The target is an XRE-type DNA-binding protein.

Target sequence: MRPSVFRVVAKRWDCGWELHIEDVGVTQVKRLNNAEETVRDYIALDRDLDPDSFDVEITPDVGEELGRGIAEAKRATADAERAQERAAKKNRRVAGLLRQAGLSGREIALVLMVSPQRVSQLLSPGDKSGLLRRYGGRDAGREEVPGDKRRLA

Starting minibinder sequence: SEEEFEEELREKVKEIIEENFEKYLREGRRRYRRFRRRRGRRGRRGKSYLELAKQFVRSKFFTLIGEEYPWEIAFKIVNELVDEAFDQ

Co-folded model of the target and the binder:
Amino acid sequence: MRPSVFRVVAKRWDCGWELHIEDVGVTQVKRLNNAEETVRDYIALDRDLDPDSFDVEITPDVGEELGRGIAEAKRATADAERAQERAAKKNRRVAGLLRQAGLSGREIALVLMVSPQRVSQLLSPGDKSGLLRRYGGRDAGREEVPGDKRRLA
Amino acid sequence: SEEEFEEELREKVKEIIEENFEKYLREGRRRYRRFRRRRGRRGRRGKSYLELAKQFVRSKFFTLIGEEYPWEIAFKIVNELVDEAFDQ
């Protein structure tokens, strides 16, 4: 039975990478960035399959110590992304509570130490959570500092 | 006698290639025809027929030889001898 995913281990050697394709065979590349295309082409030829009808999962084998370090780095990146998502959810909740308490968008921005534009995003009703959240946070870096204007009491 | 082992292995690999090269090349050519049709223009732009044929034939020999011999030595010898076969 043909699997929908072919598992590949890319082992480093002196002249490149050995590409060990589970249950299929072995091929090679000089540079790892060419591995997926090479494996896909070989599997497609060897099994007479459409090159786009299956997935390829390539795991580089650089030794146990380096492999653990890579996995740890990937986990740390994922944890940072989850932490960022949690922070955004908390900021949305608090921004909403501050709004209900009667604070203006500028006052909320001051309290949360974010831009007024970011406050507007946090208070916006919506279920989209993709790229707009990331870019919105970056664009607010140069907003005016509260209290820098002249106001007479 | 590591040199003696490598020379014996090289002679065995050469014999295996001589016995199977035309068969694997013919098989690769037949499958390339279907592969090209499925992959379309993108596949043609990515690699030439000669490049794909070499890759396919070399990989068949890697798999065959690697079942009985150390992979590092097999890769080196197969790469050299398959390239020689295509140059002839």

All structures and binding outcomes here are model predictions, and experiments might show something different.

Is F56→S, in the binder's second helix, harmful or helpful?

Prediction: Harmful, apparently. Binder F56 rests against target Y42, L45 and D46, whereas the serine design has no reliably modelled placement. Serine is probably too small and polar to cover this largely nonpolar patch. The starting design remains the current lead.

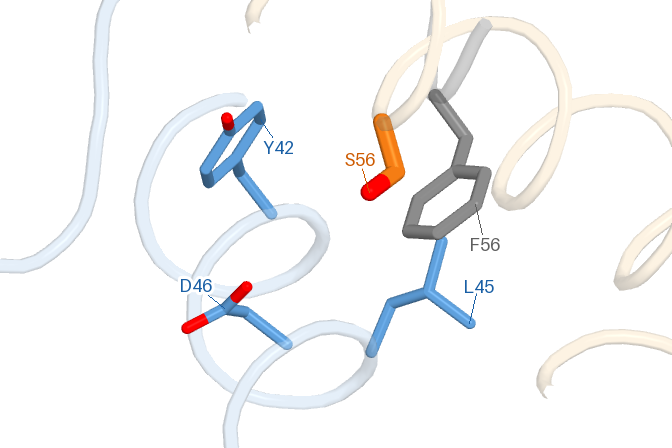
F56→S beside target Y42, L45 and D46, with the old side chain gray, the new one orange and target residues blue. In every panel, a dashed line is a polar contact in that particular model; the text goes by what most predictions agree on, which may be fewer bonds.

What is the binding outcome of F35→Y, in the first helix?

Prediction: No meaningful shift. Both rings lie against target D41, A44, L45 and P51, and tyrosine adds a hydrogen bond to D41. That bond may only repay the cost of taking the hydroxyl out of water. The current lead keeps F35.

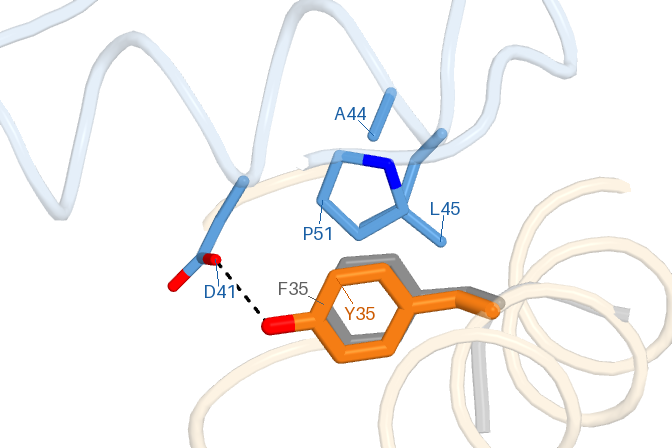
F35→Y with target D41, A44, L45 and P51.

Would T63→S, in the second helix, likely compromise the binder's hold on the target?

Prediction: Yes, it likely would. Binder T63 touches target G25 and hydrogen-bonds to the backbone of V26; with serine, the docking becomes uncertain. Since serine keeps the hydroxyl, threonine's methyl group may matter for packing or for orienting that bond. T63 stays.

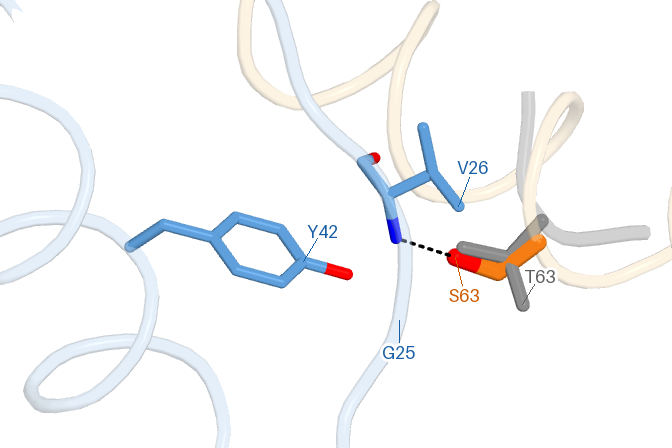
T63→S near target G25, V26 and Y42.

Could you say whether S59→L, also in the second helix, is favourable for binding?

Prediction: No, it is unfavourable. Binder S59 hydrogen-bonds to target T27 and fits against T27 and Y42. The leucine design cannot be placed with confidence, plausibly because it removes that bond and puts a bulky group in a tight space. The mutation is dropped.

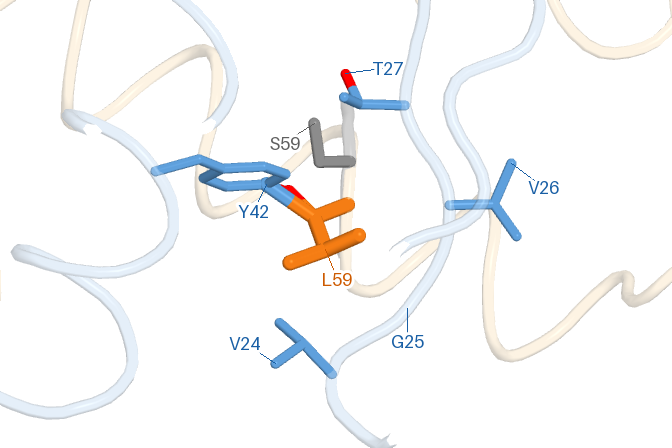
S59→L among target V24, G25, V26, T27 and Y42.

Does the design with R39→Y, in the first helix, bind less well than the current lead?

Prediction: No, about as well. Arginine forms a salt bridge with target D41 and touches P51. Tyrosine instead hydrogen-bonds to the backbone of target D48 and lies along L49, D50 and P51. Elsewhere, binder R42 gains some packing while F35, F56 and F75 lose some. The exchanges seem to cancel, and R39 is retained.

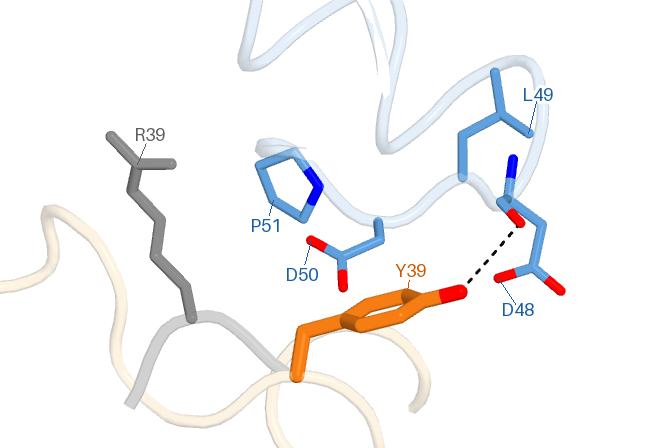
R39→Y with target D48, L49, D50 and P51, the old binder overlaid on the new pose.

Does Q55→H, in the second helix, harm or help?

Prediction: It appears to harm. Binder Q55 leans on target T38, and no dependable arrangement emerges with histidine. A rigid ring may fit less readily than glutamine's flexible amide, though the contacts leave the cause open. The current lead is unchanged.

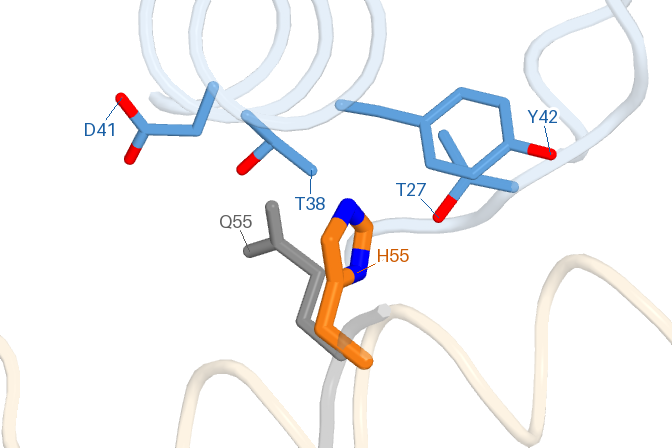
Q55→H near target T27, T38, D41 and Y42.

What happens to binding with K60→N, in the same helix?

Prediction: A reduction. Binder K60 makes a salt bridge with target D46, and the asparagine design has no trustworthy bound model. Shorter and uncharged, asparagine presumably cannot replace that pairing. K60 stays.

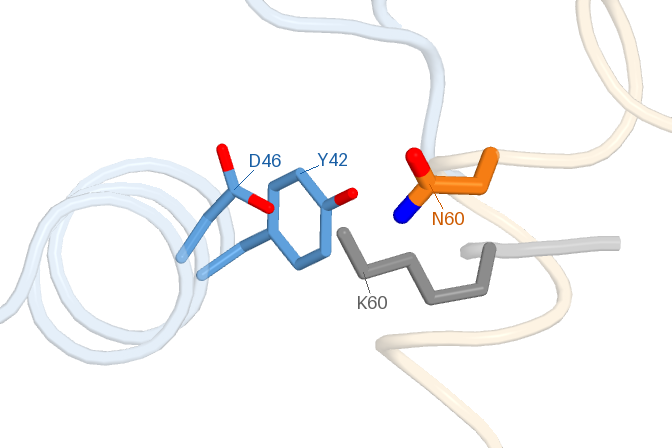
K60→N beside target Y42 and D46, the variant overlaid on the earlier design's pose.

Would R38→W, in the first helix, be likely to loosen the binder's hold?

Prediction: Unlikely; the hold would probably tighten greatly. Arginine contacts only target D50, while tryptophan spreads across the loop of D48, L49, D50 and P51. Binder Y32 also reaches target L45, and binder R39 gains a salt bridge with target D52. Although this loop is acidic, R38 forms no salt bridge with it, and a broad ring appears to make better use of its surface. This design becomes the current lead.

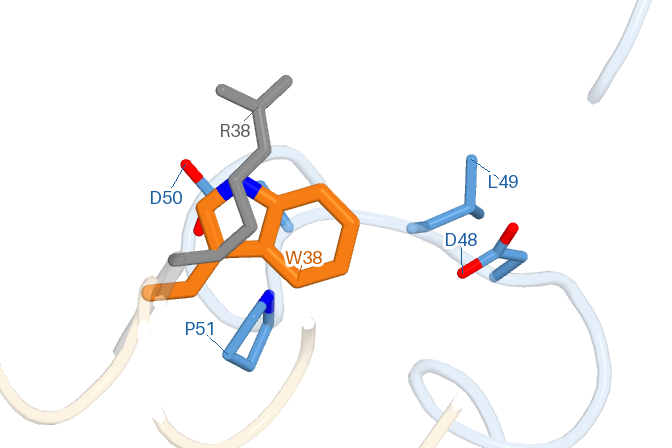
R38→W against target D48, L49, D50 and P51.

Is L25→K, earlier in the first helix, a favourable mutation?

Prediction: Neutral, neither favourable nor harmful. Neither side chain keeps steady contact with the target, which probably explains the indifference. Elsewhere, binder L52 gains contact with target D41, binder Y32 leaves target L45, and binder E27 approaches the similarly charged target D46. The current lead keeps L25.

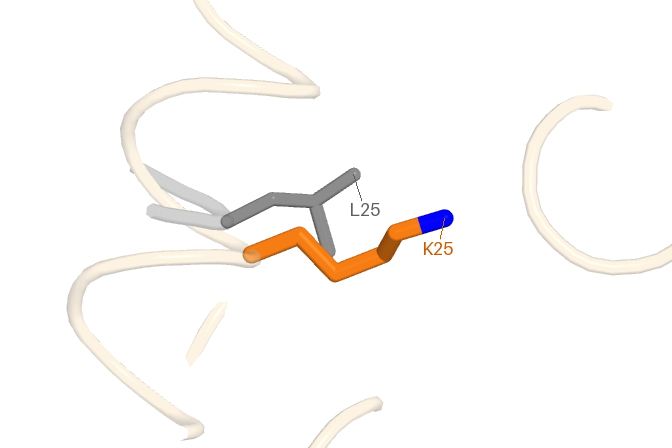
L25→K, with no target residue near enough to be drawn.

Does the W38→K design bind less well than the current lead?

Prediction: Yes, far less well. Tryptophan covers the target loop from D48 to P51, whereas lysine leaves the binder without a convincing placement. Both lysine and arginine fare much worse than tryptophan here, suggesting that broad packing matters more than positive charge. W38 is kept.

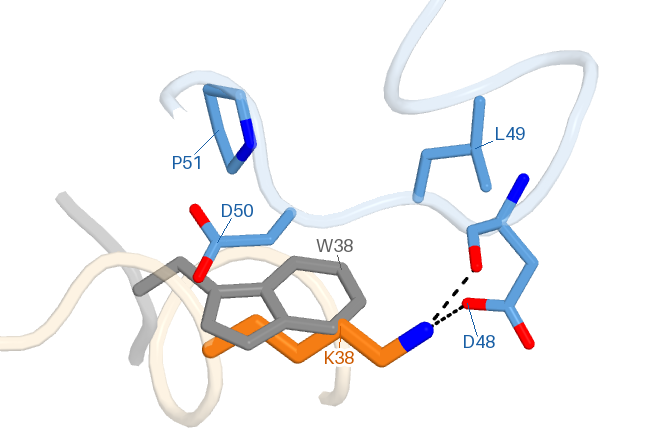
W38→K with target D48, L49, D50 and P51.

Is S59→G, back in the second helix, harmful or helpful?

Prediction: Harmful, it seems. Glycine gives up serine's hydrogen bond and packing with target T27 and only grazes V26 and Y42. Binder F56 loses target Y42 and binder Y32 loses target L45, although binder F75 gains target Q28. With leucine also unfavourable, the site appears to want a small side chain that can hydrogen-bond. S59 stays.

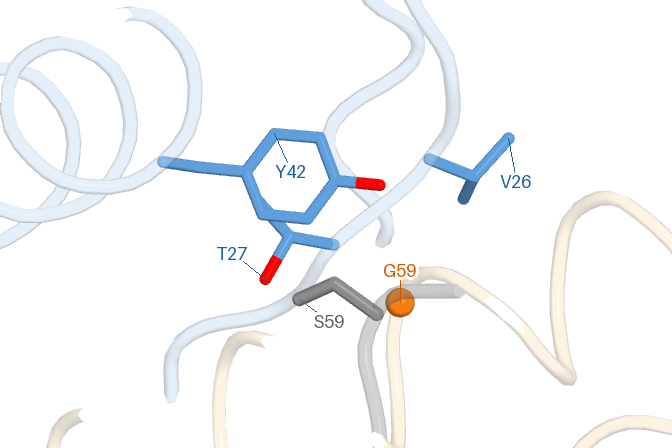
S59→G near target V26, T27 and Y42.

What is the binding outcome of G28→F, in the first helix?

Prediction: An improvement. Glycine makes no lasting contact, while phenylalanine reaches target L45, plausibly extending the nonpolar cover that binder F35 and F56 give it. Other contacts shift too: binder K47 gains a hydrogen bond to target T38, for example, while binder Y32 leaves L45 and binder R39 loses its bridge to target D52. The design, carrying F28 and W38, becomes the current lead.

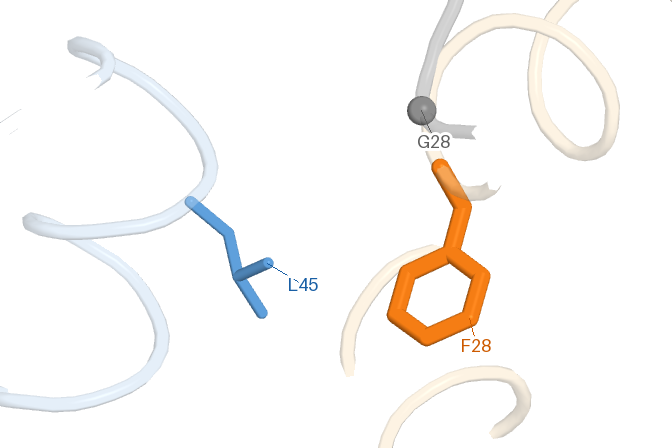
G28→F beside target L45.

Would K47→Y/F56→V/K76→D likely compromise the binder's hold?

Prediction: Yes, probably. In the binder's loop, K47 hydrogen-bonds to target T38, but tyrosine finds no steady partner. In the second helix, V56 retains target Y42 and L45 but loses D46. In the third, K76 rests on target W13, which aspartate merely brushes. Any of these losses could contribute, and their effects cannot be separated. None of the mutations is carried forward.

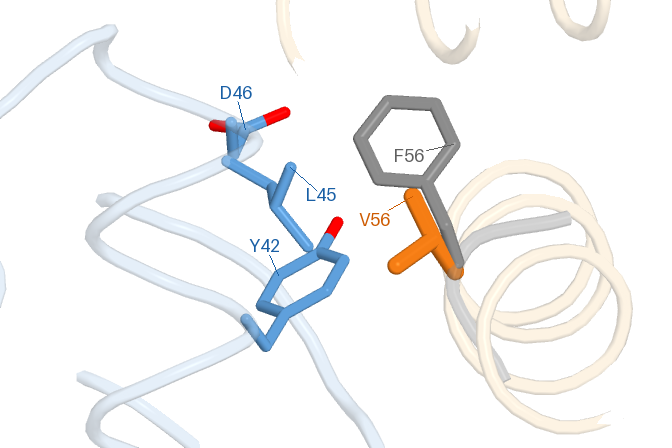
F56→V with target Y42, L45 and D46.

Could you say whether R58→K/W71→L/F75→D is favourable for binding?

Prediction: Yes, favourable. Binder position 58, in the second helix, has no steady target contact with either side chain. In the third helix, W71 touches target H20 and V26, while L71 touches E18 and V26. Binder D75 keeps phenylalanine's contacts with target W13 and E18, loses V26 and adds a hydrogen bond to Q28, though its charge sits near the acidic E18. The new bond or the repacking may help, but no single mutation can take the credit. All three enter the current lead.

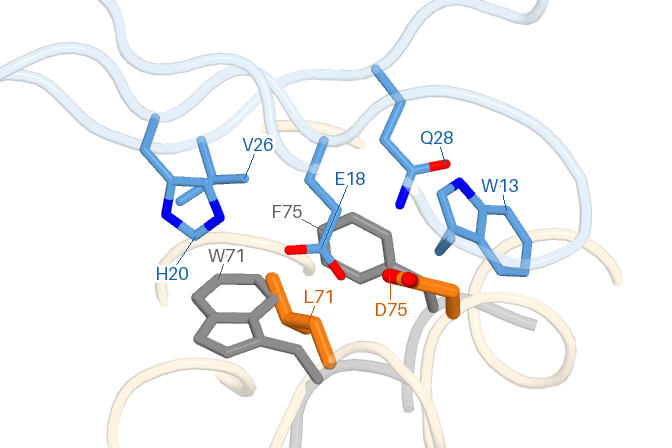
W71→L/F75→D among target W13, E18, H20, V26 and Q28.

Does the design with R39→N, in the first helix, bind less well than the current lead?

Prediction: No, about equally well. Asparagine loses arginine's salt bridge with target D41 and only skims P51. Binder K47 picks up a salt bridge with D41, which may compensate. As tyrosine is also tolerated, this arginine seems dispensable, but the current lead stays as it is.

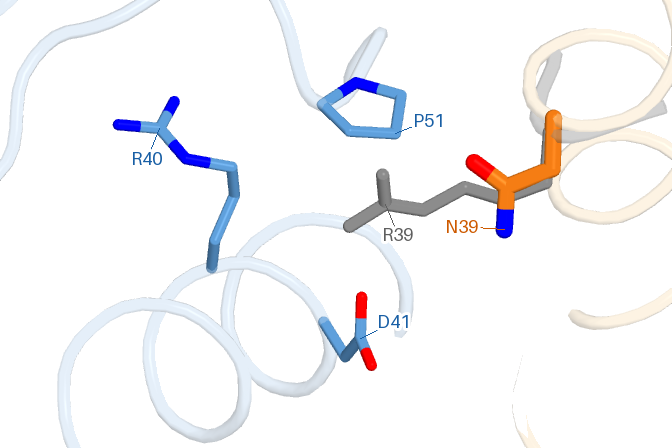
R39→N near target R40, D41 and P51.

The best design overall carries G28→F/R38→W/R58→K/W71→L/F75→D. Its interface is modelled with confidence, and it is predicted to bind far better than the start.

Final sequence: SEEEFEEELREKVKEIIEENFEKYLREFRRRYRRFRRWRGRRGRRGKSYLELAKQFVKSKFFTLIGEEYPLEIADKIVNELVDEAFDQ

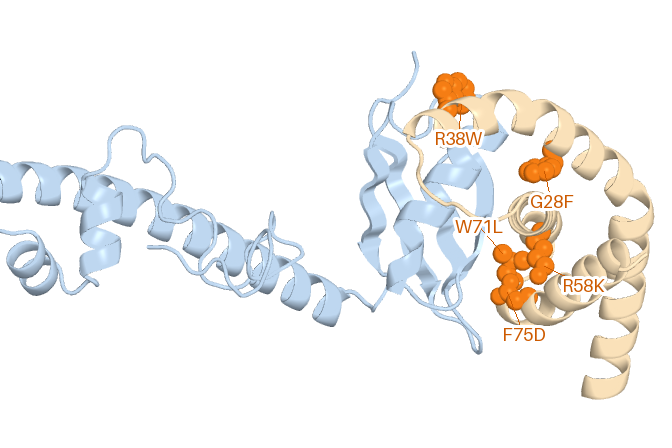
The whole final complex, with the target pale blue, the binder pale orange and side chains that differ from the start as orange spheres.

Against this target, the predictions favour aromatic side chains along the binder's first helix. Tryptophan at 38, covering the target loop from D48 to P51, gives the largest computed gain. Phenylalanine at binder 28 and either phenylalanine or tyrosine at 35 suit the surface around target L45.

In the binder's second helix, they favour keeping F56 against target Y42 and L45, K60 paired with target D46, and Q55 beside target T38. The small hydroxyl-bearing S59 and T63 suit the target strand at V26 and T27. In the binder's third helix, L71 and D75 are supported only as a set with K58. Binder positions 25 and 39 tolerate the replacements tried.

The predictions argue against lysine or arginine at binder 38 despite the acidic loop nearby, against leucine or glycine at 59, and against serine at 56 or 63, histidine at 55 or asparagine at 60.